Engineer: The target is a MarR family transcriptional regulator from Alphaproteobacteria: MDNDKNNQPSKLNDPTLFTFFNEIGIIDQLARTAFERVLPKGLTVPQFSVLNHFVRLGGPRTPAQLANSFQVSRATMTNTLKRLDDAGFIVAERDPNDGRSKKIDITQSGRDIREVAVGSLMPLLAEMSTRFDLSAIATLIPTLQAVRIELDNSRELAGEVAARQKDQ

The starting nanobody, numbered sequentially along its chain, is: QVQLVETGGGLVQAGGSLRLSCAASGNISSITHIGWFRQAPGKQRELVAAILNGRNPYYADSVKGRFTISRDNTKGSVYLQMNSLKPEDTAVYYCAAVTFTSDGQVYMYWGRGTQVTVSS

The predicted pose of the binder on its target:
Amino acid sequence: MDNDKNNQPSKLNDPTLFTFFNEIGIIDQLARTAFERVLPKGLTVPQFSVLNHFVRLGGPRTPAQLANSFQVSRATMTNTLKRLDDAGFIVAERDPNDGRSKKIDITQSGRDIREVAVGSLMPLLAEMSTRFDLSAIATLIPTLQAVRIELDNSRELAGEVAARQKDQ
Amino acid sequence: QVQLVETGGGLVQAGGSLRLSCAASGNISSITHIGWFRQAPGKQRELVAAILNGRNPYYADSVKGRFTISRDNTKGSVYLQMNSLKPEDTAVYYCAAVTFTSDGQVYMYWGRGTQVTVSS
């Protein structure tokens, strides 16, 4: 019987964490599918998310910074950025202080397509708001943020647990 | 490619009306969204109204109830009826189209713009 050494008993008398992560995964997939049906054709959720990041938080950013912010591989982010660049929604310029790095920023066209995308989402979100208990959802947001922060701070946890098990 | 040409701008007194027209030509079958942006001097460009093919229009909150966008699907033309105009509506109005083509990419195309001036 595993007892977390001396001070942390297991509390798996119901499947709370499993159910929580499973529901989040299903909700995420359903939301992405719904959003991509109404977003401008050819604009994916990852592309929209990058544009939205720049509108909300500003730029410039490097591809490495963006990949880290979105928790995706550098290759995945590079592909997303290439599609945005080909469409003229972002611009990549060499960093004058580091000739090997690029600084990414949103163009005016990127801001414009992001506004179209938001406008396309509004009817869907308005319909959802008539079907959901928004007060209940609002009370969940702090808990979701706390779980996100803990997971972000503990990225190596699975590897640490696996290493302990092998040593036994 | 898509070309967009706006007409119908001008000077009007507050409370008046104008109707903007946008003629689209070229590969108009690739258009998935078409609508109007505006830009006042010193301000950022903003989306005013847009139509998805076959879907309900979008309107910015500042123009809801006053502006109506419509499209003639047979001609590819889009119209913006602007009623109850306010000095704050003074701007250059641009027709814009979002396209999706066989290369799997989304693009935006723009008209040259038409000036709308609303005097007190």

Analyst: Every structure and every effect on binding here comes from a model, with nothing measured in an assay.

Engineer: What happens with H33N in the binder's CDR1 and N53H in CDR2?

Analyst: The variant is a far poorer predicted binder, and the model cannot place it reliably. In the starting design, our baseline, H33 rests on the target's P40 and V116 and hydrogen bonds to its S120, while N53 makes no lasting contact. Asparagine may cover less of that surface than the histidine ring, but the two substitutions cannot be judged separately.

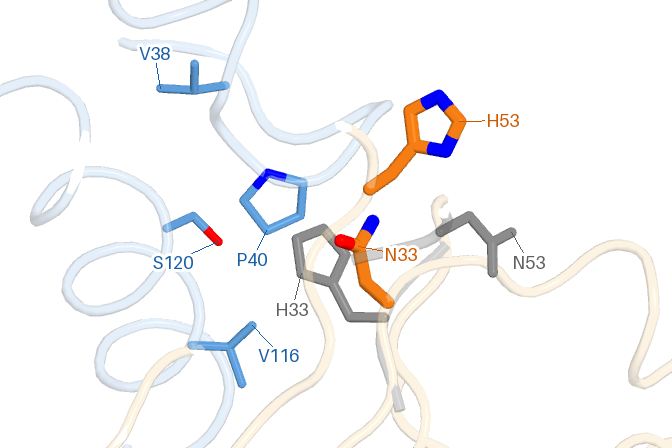
H33N and N53H are laid onto the baseline pose near target V38, P40, V116 and S120, with old side chains gray, new ones orange and target residues blue. Here and below, any dashes link polar atoms that lie close in one sampled model; some don't hold up in repeat predictions, and the text doesn't count them.

Engineer: How about Q105R and M108I, both in CDR3?

Analyst: That pair is inferior by the score. Position 105 trades a hydrogen bond to the backbone of target R83 for a salt bridge with target D86, and binder G104 also lets go of R83. M108 lay against the target's helical D112 and I113, whereas isoleucine only grazes its S109 and D112. The shorter, branched side chain plausibly lacks methionine's reach.

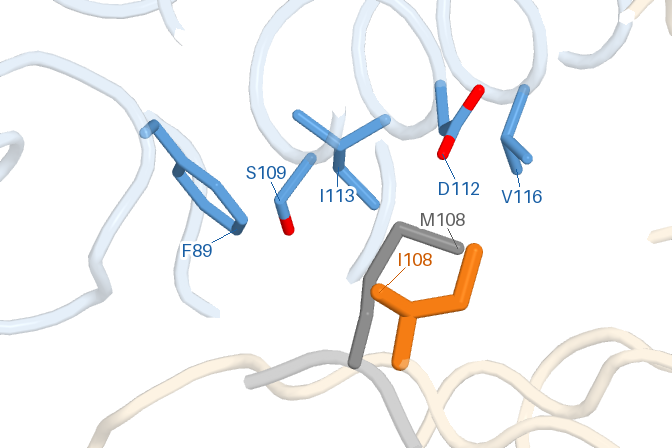
M108I is shown with target S109, D112, I113 and V116.

Engineer: Staying in CDR3, what do V98I and V106W do?

Analyst: They make a much poorer predicted binder, with no dependable pose. Baseline V98 sits on the target's I113 and V116, and V106 on its loop residues G42, L43 and F89. Both substitutions add bulk at existing contacts, so crowding is a reasonable guess.

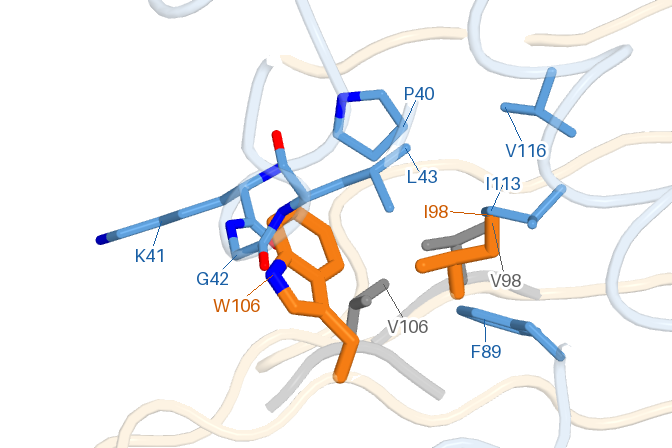
V106W and V98I are overlaid on the baseline pose near target G42, L43, F89, I113 and V116.

Engineer: And Y58N in CDR2 with V106Q?

Analyst: By the score it is far inferior, and its placement is uncertain. The binder gives up the ring that lies on target G119 and puts a polar amide where valine met target L43 and F89. Either could cost nonpolar contact.

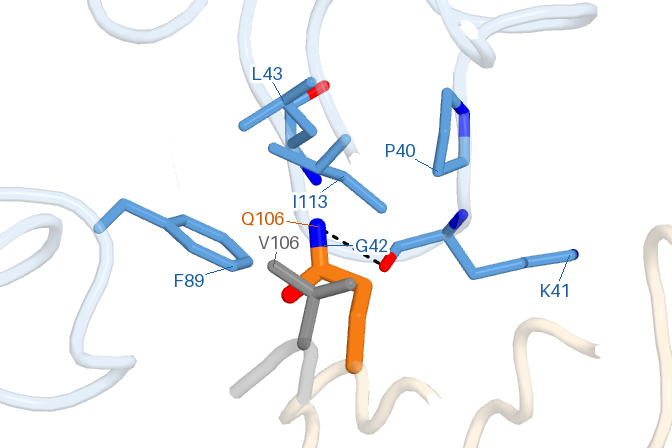
V106Q appears beside target G42, L43 and F89.

Engineer: What about T32E in CDR1 with V106D?

Analyst: This is a far poorer predicted binder, without a trustworthy pose. T32 only brushes target K41, so a glutamate might pair with that lysine, but nothing shows that it does. Aspartate at 106 would bring a charge to a largely nonpolar patch, which is probably costly.

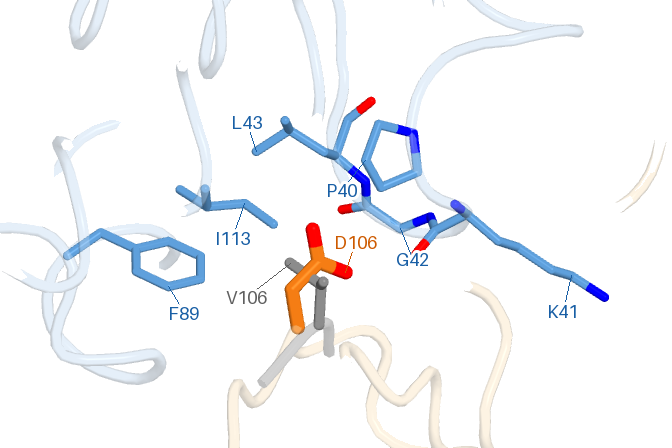
V106D is superimposed on the baseline pose near target G42, L43 and F89.

Engineer: How does R55H in CDR2 fare with V98W?

Analyst: It is inferior by a wide margin in the score, and the model settles on no pose. R55 has only a glancing contact with the target's R37 and V38. V98 is more closely engaged, so I suspect that tryptophan has too little room against the target helix, though the pairing leaves this unproven.

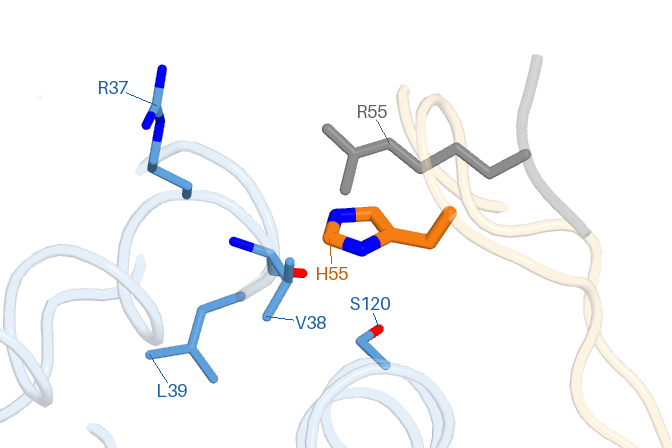
R55H is laid onto the baseline pose beside target R37 and V38.

Engineer: Suppose the binder takes Y58T and V106Y.

Analyst: Then it is a much poorer predicted binder, again with no reliable placement. Threonine cannot supply the flat face that Y58 offers target G119, and tyrosine may be too large for valine's spot beside target G42 and F89. The starting design remains the baseline.

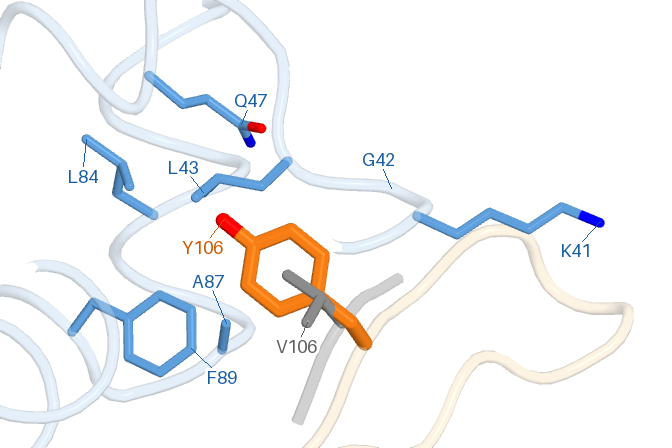
V106Y is placed on the baseline pose near target G42, L43, A87 and F89.

Engineer: What comes of Q105R together with V106P?

Analyst: The variant is a better predicted binder and becomes the baseline. R105 leaves target R83 to lie along the target's D86 and A87, hydrogen bonding to the D86 backbone. P106 keeps valine's contacts with target G42 and F89 but drops L43. Binder F37 and Y58 also pick up target E115 and M122, respectively, while binder L47 and G104 each lose a contact. Compact, nonpolar proline may suit the patch and stiffen CDR3. Since Q105R also appeared in a losing pair, it is no guarantee of a gain.

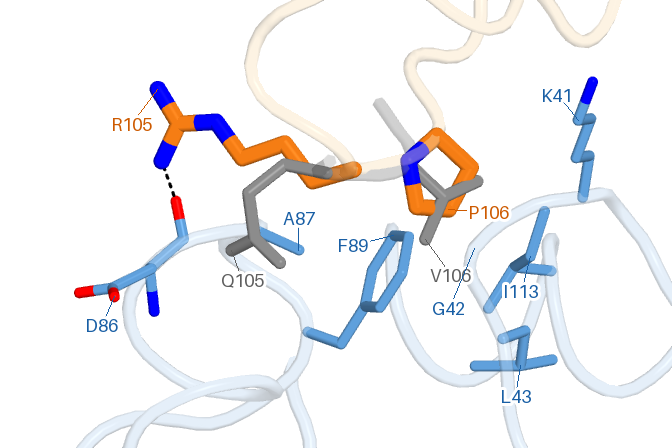
V106P and Q105R are shown with target G42, L43, D86, A87 and F89.

Engineer: From there, what about R105Q with M108L?

Analyst: The score rates it far inferior, and no pose is convincing. Reverting to glutamine removes the arginine that lay on target D86 and A87, while leucine changes the shape presented to target D112 and I113. P106 might depend on its arginine neighbor, but M108L confounds that reading.

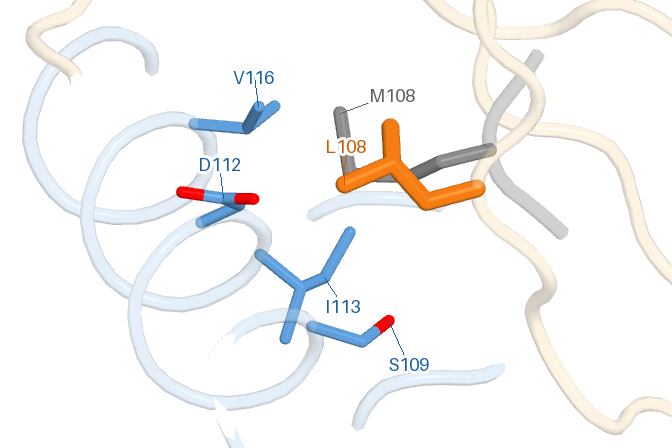
M108L is drawn with target S109, D112, I113 and V116.

Engineer: And T32V with M108F?

Analyst: That is a far poorer predicted binder, which the model cannot position with confidence. Valine removes a hydroxyl that was only marginally near target K41. Phenylalanine puts a rigid ring where flexible methionine lay on target D112 and I113, which seems the likelier problem.

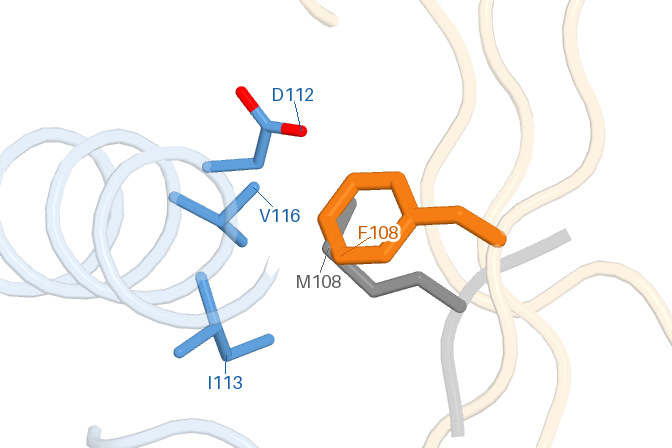
M108F is shown against target D112, I113 and V116.

Engineer: How do H33Y and V98W turn out?

Analyst: They are heavily inferior by the score and yield no credible pose. In this baseline, H33 touches the target's P40 and V116 and hydrogen bonds to its S120 and V38 backbone. V98 also touches target V116, so two larger rings may compete for that space. All three variants that enlarge position 98 have lost, though each had a second substitution.

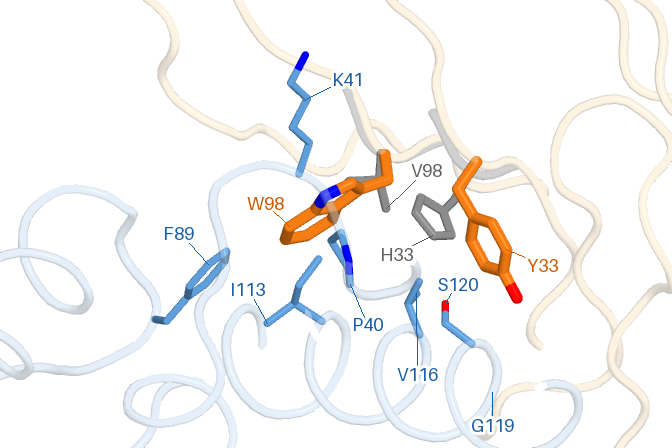
H33Y and V98W are overlaid on the baseline pose near target P40, I113, V116 and S120.

Engineer: What about N53H with F100L in CDR3?

Analyst: This one is superior by the score, so both are carried forward. Neither asparagine nor histidine at 53 holds a steady contact. L100 keeps phenylalanine's contact with target K41 but loses G42, and binder M108 now reaches target V116. A smaller residue at 100 may let CDR3 settle differently, but the contacts do not clearly explain the gain.

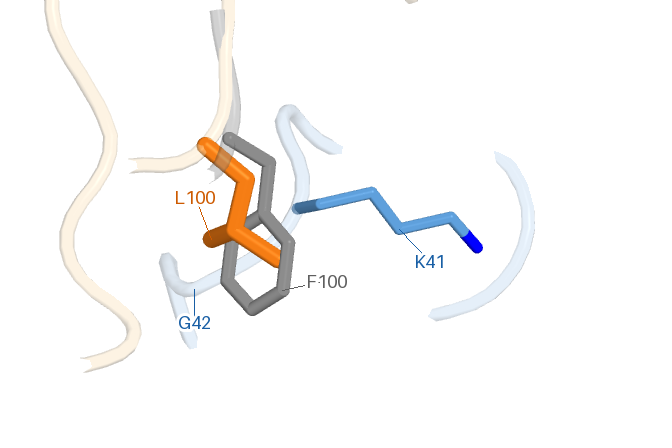
F100L appears with target K41 and G42.

Engineer: What is the effect of P57L in CDR2 with M108L?

Analyst: The result is a poorer predicted binder. Leucine at 57 loses proline's faint contact with target P123, which binder N56 takes up. L108 keeps target D112 and I113 but misses V116, and binder H33 and R55 lose contacts with target V38. Every variant replacing M108 has fallen behind, which suggests that its long, unbranched chain suits this helix.

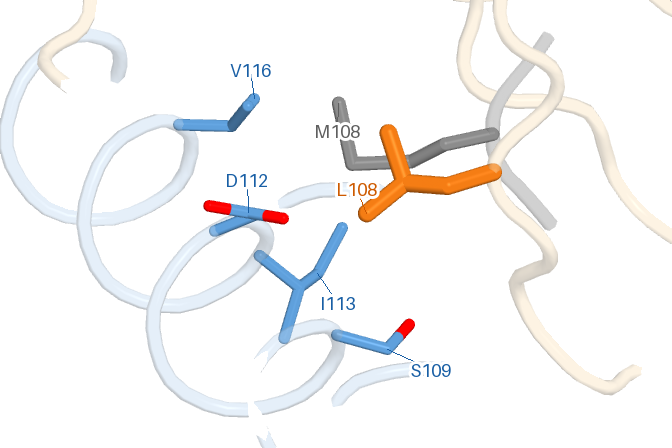
M108L is shown beside target S109, D112, I113 and V116.

Engineer: And H33N paired with L52N in CDR2?

Analyst: It is a better predicted binder and takes over as the baseline. N33 keeps only target V116 from histidine's contacts. Position 52 leaves target V38 to rest on the target's S120 and hydrogen bond to its G119 backbone. Binder H53, previously idle, now lies on target V38 and hydrogen bonds to the backbone of V38 and L39. CDR2 seems to take over the work of H33. The first variant also had N33 and H53 and fared badly, so their value apparently depends on context, perhaps on N52.

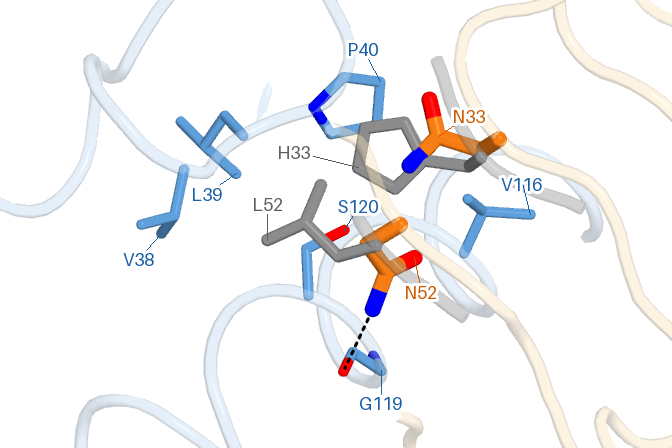
H33N and L52N are drawn with target V38, L39, V116, G119 and S120.

Engineer: What do T32G and N52S do?

Analyst: By the score, they are inferior. T32 now rests on target K41, and glycine gives that up. Serine loses N52's contacts with target G119 and S120, probably because it is too short. Binder H53 also releases target V38 and L39, and a new hydrogen bond from binder N33 to target S120 evidently does not compensate.

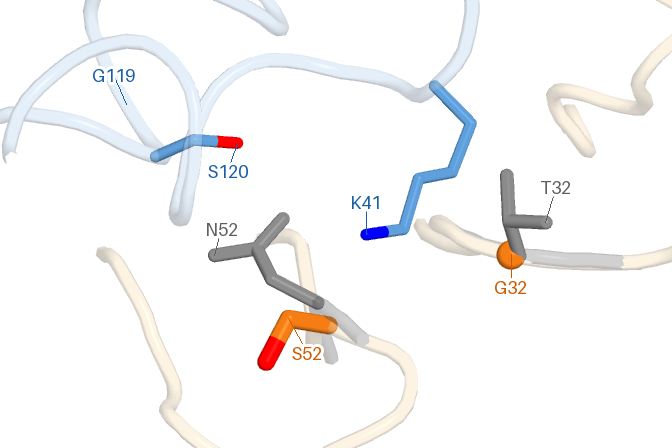
N52S and T32G are shown with target K41, G119 and S120.

Engineer: How about R55E and N56D in CDR2?

Analyst: The variant is about level by the score, and the baseline stays. Position 55 has no stable contact with either charge, and position 56 only skims target P123 before and after. Binder H53 loses its hydrogen bond to the target's V38 backbone. These two positions seem peripheral enough to tolerate the added negative charge.

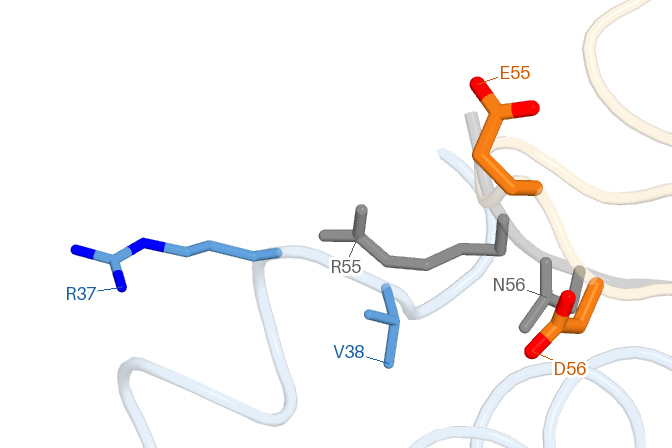
R55E and N56D appear with target R37 and V38.

Engineer: Which design comes out best overall?

Analyst: The one carrying H33N, L52N, N53H, F100L, Q105R and V106P. It is a far better predicted binder than the start, and its modelled interface is confident. Its sequence is: QVQLVETGGGLVQAGGSLRLSCAASGNISSITNIGWFRQAPGKQRELVAAINHGRNPYYADSVKGRFTISRDNTKGSVYLQMNSLKPEDTAVYYCAAVTLTSDGRPYMYWGRGTQVTVSS

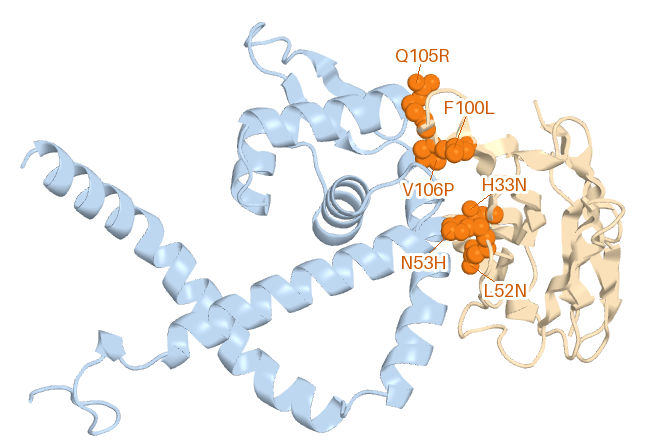
The whole final complex shows the target in pale blue, the binder in pale orange and side chains that differ from the start as orange spheres.

Engineer: So what does this target want from a binder?

Analyst: The predictions favor close, mostly nonpolar cover over the target's D112 to V116 helix, from a small V98, a flexible M108 and framework F37, L47 and W110. Framework R45 adds a salt bridge to target D112, and Y58 lays its ring across target G119, M122 and P123.

Around that core, they favor hydrogen bonds to the target's backbone: binder N52 to G119, H53 to V38 and L39, and R105 to D86, with a small N33 alongside N52 and H53. Binder T32 and L100 rest on target K41, and the target's G42 and F89 suit a compact, nonpolar residue such as P106.

They disfavor extra bulk at binder position 98, aromatic or polar residues at 106, replacing M108, and shrinking Y58 or N52. Every substitution came in a pair, so these preferences are inferred from combinations.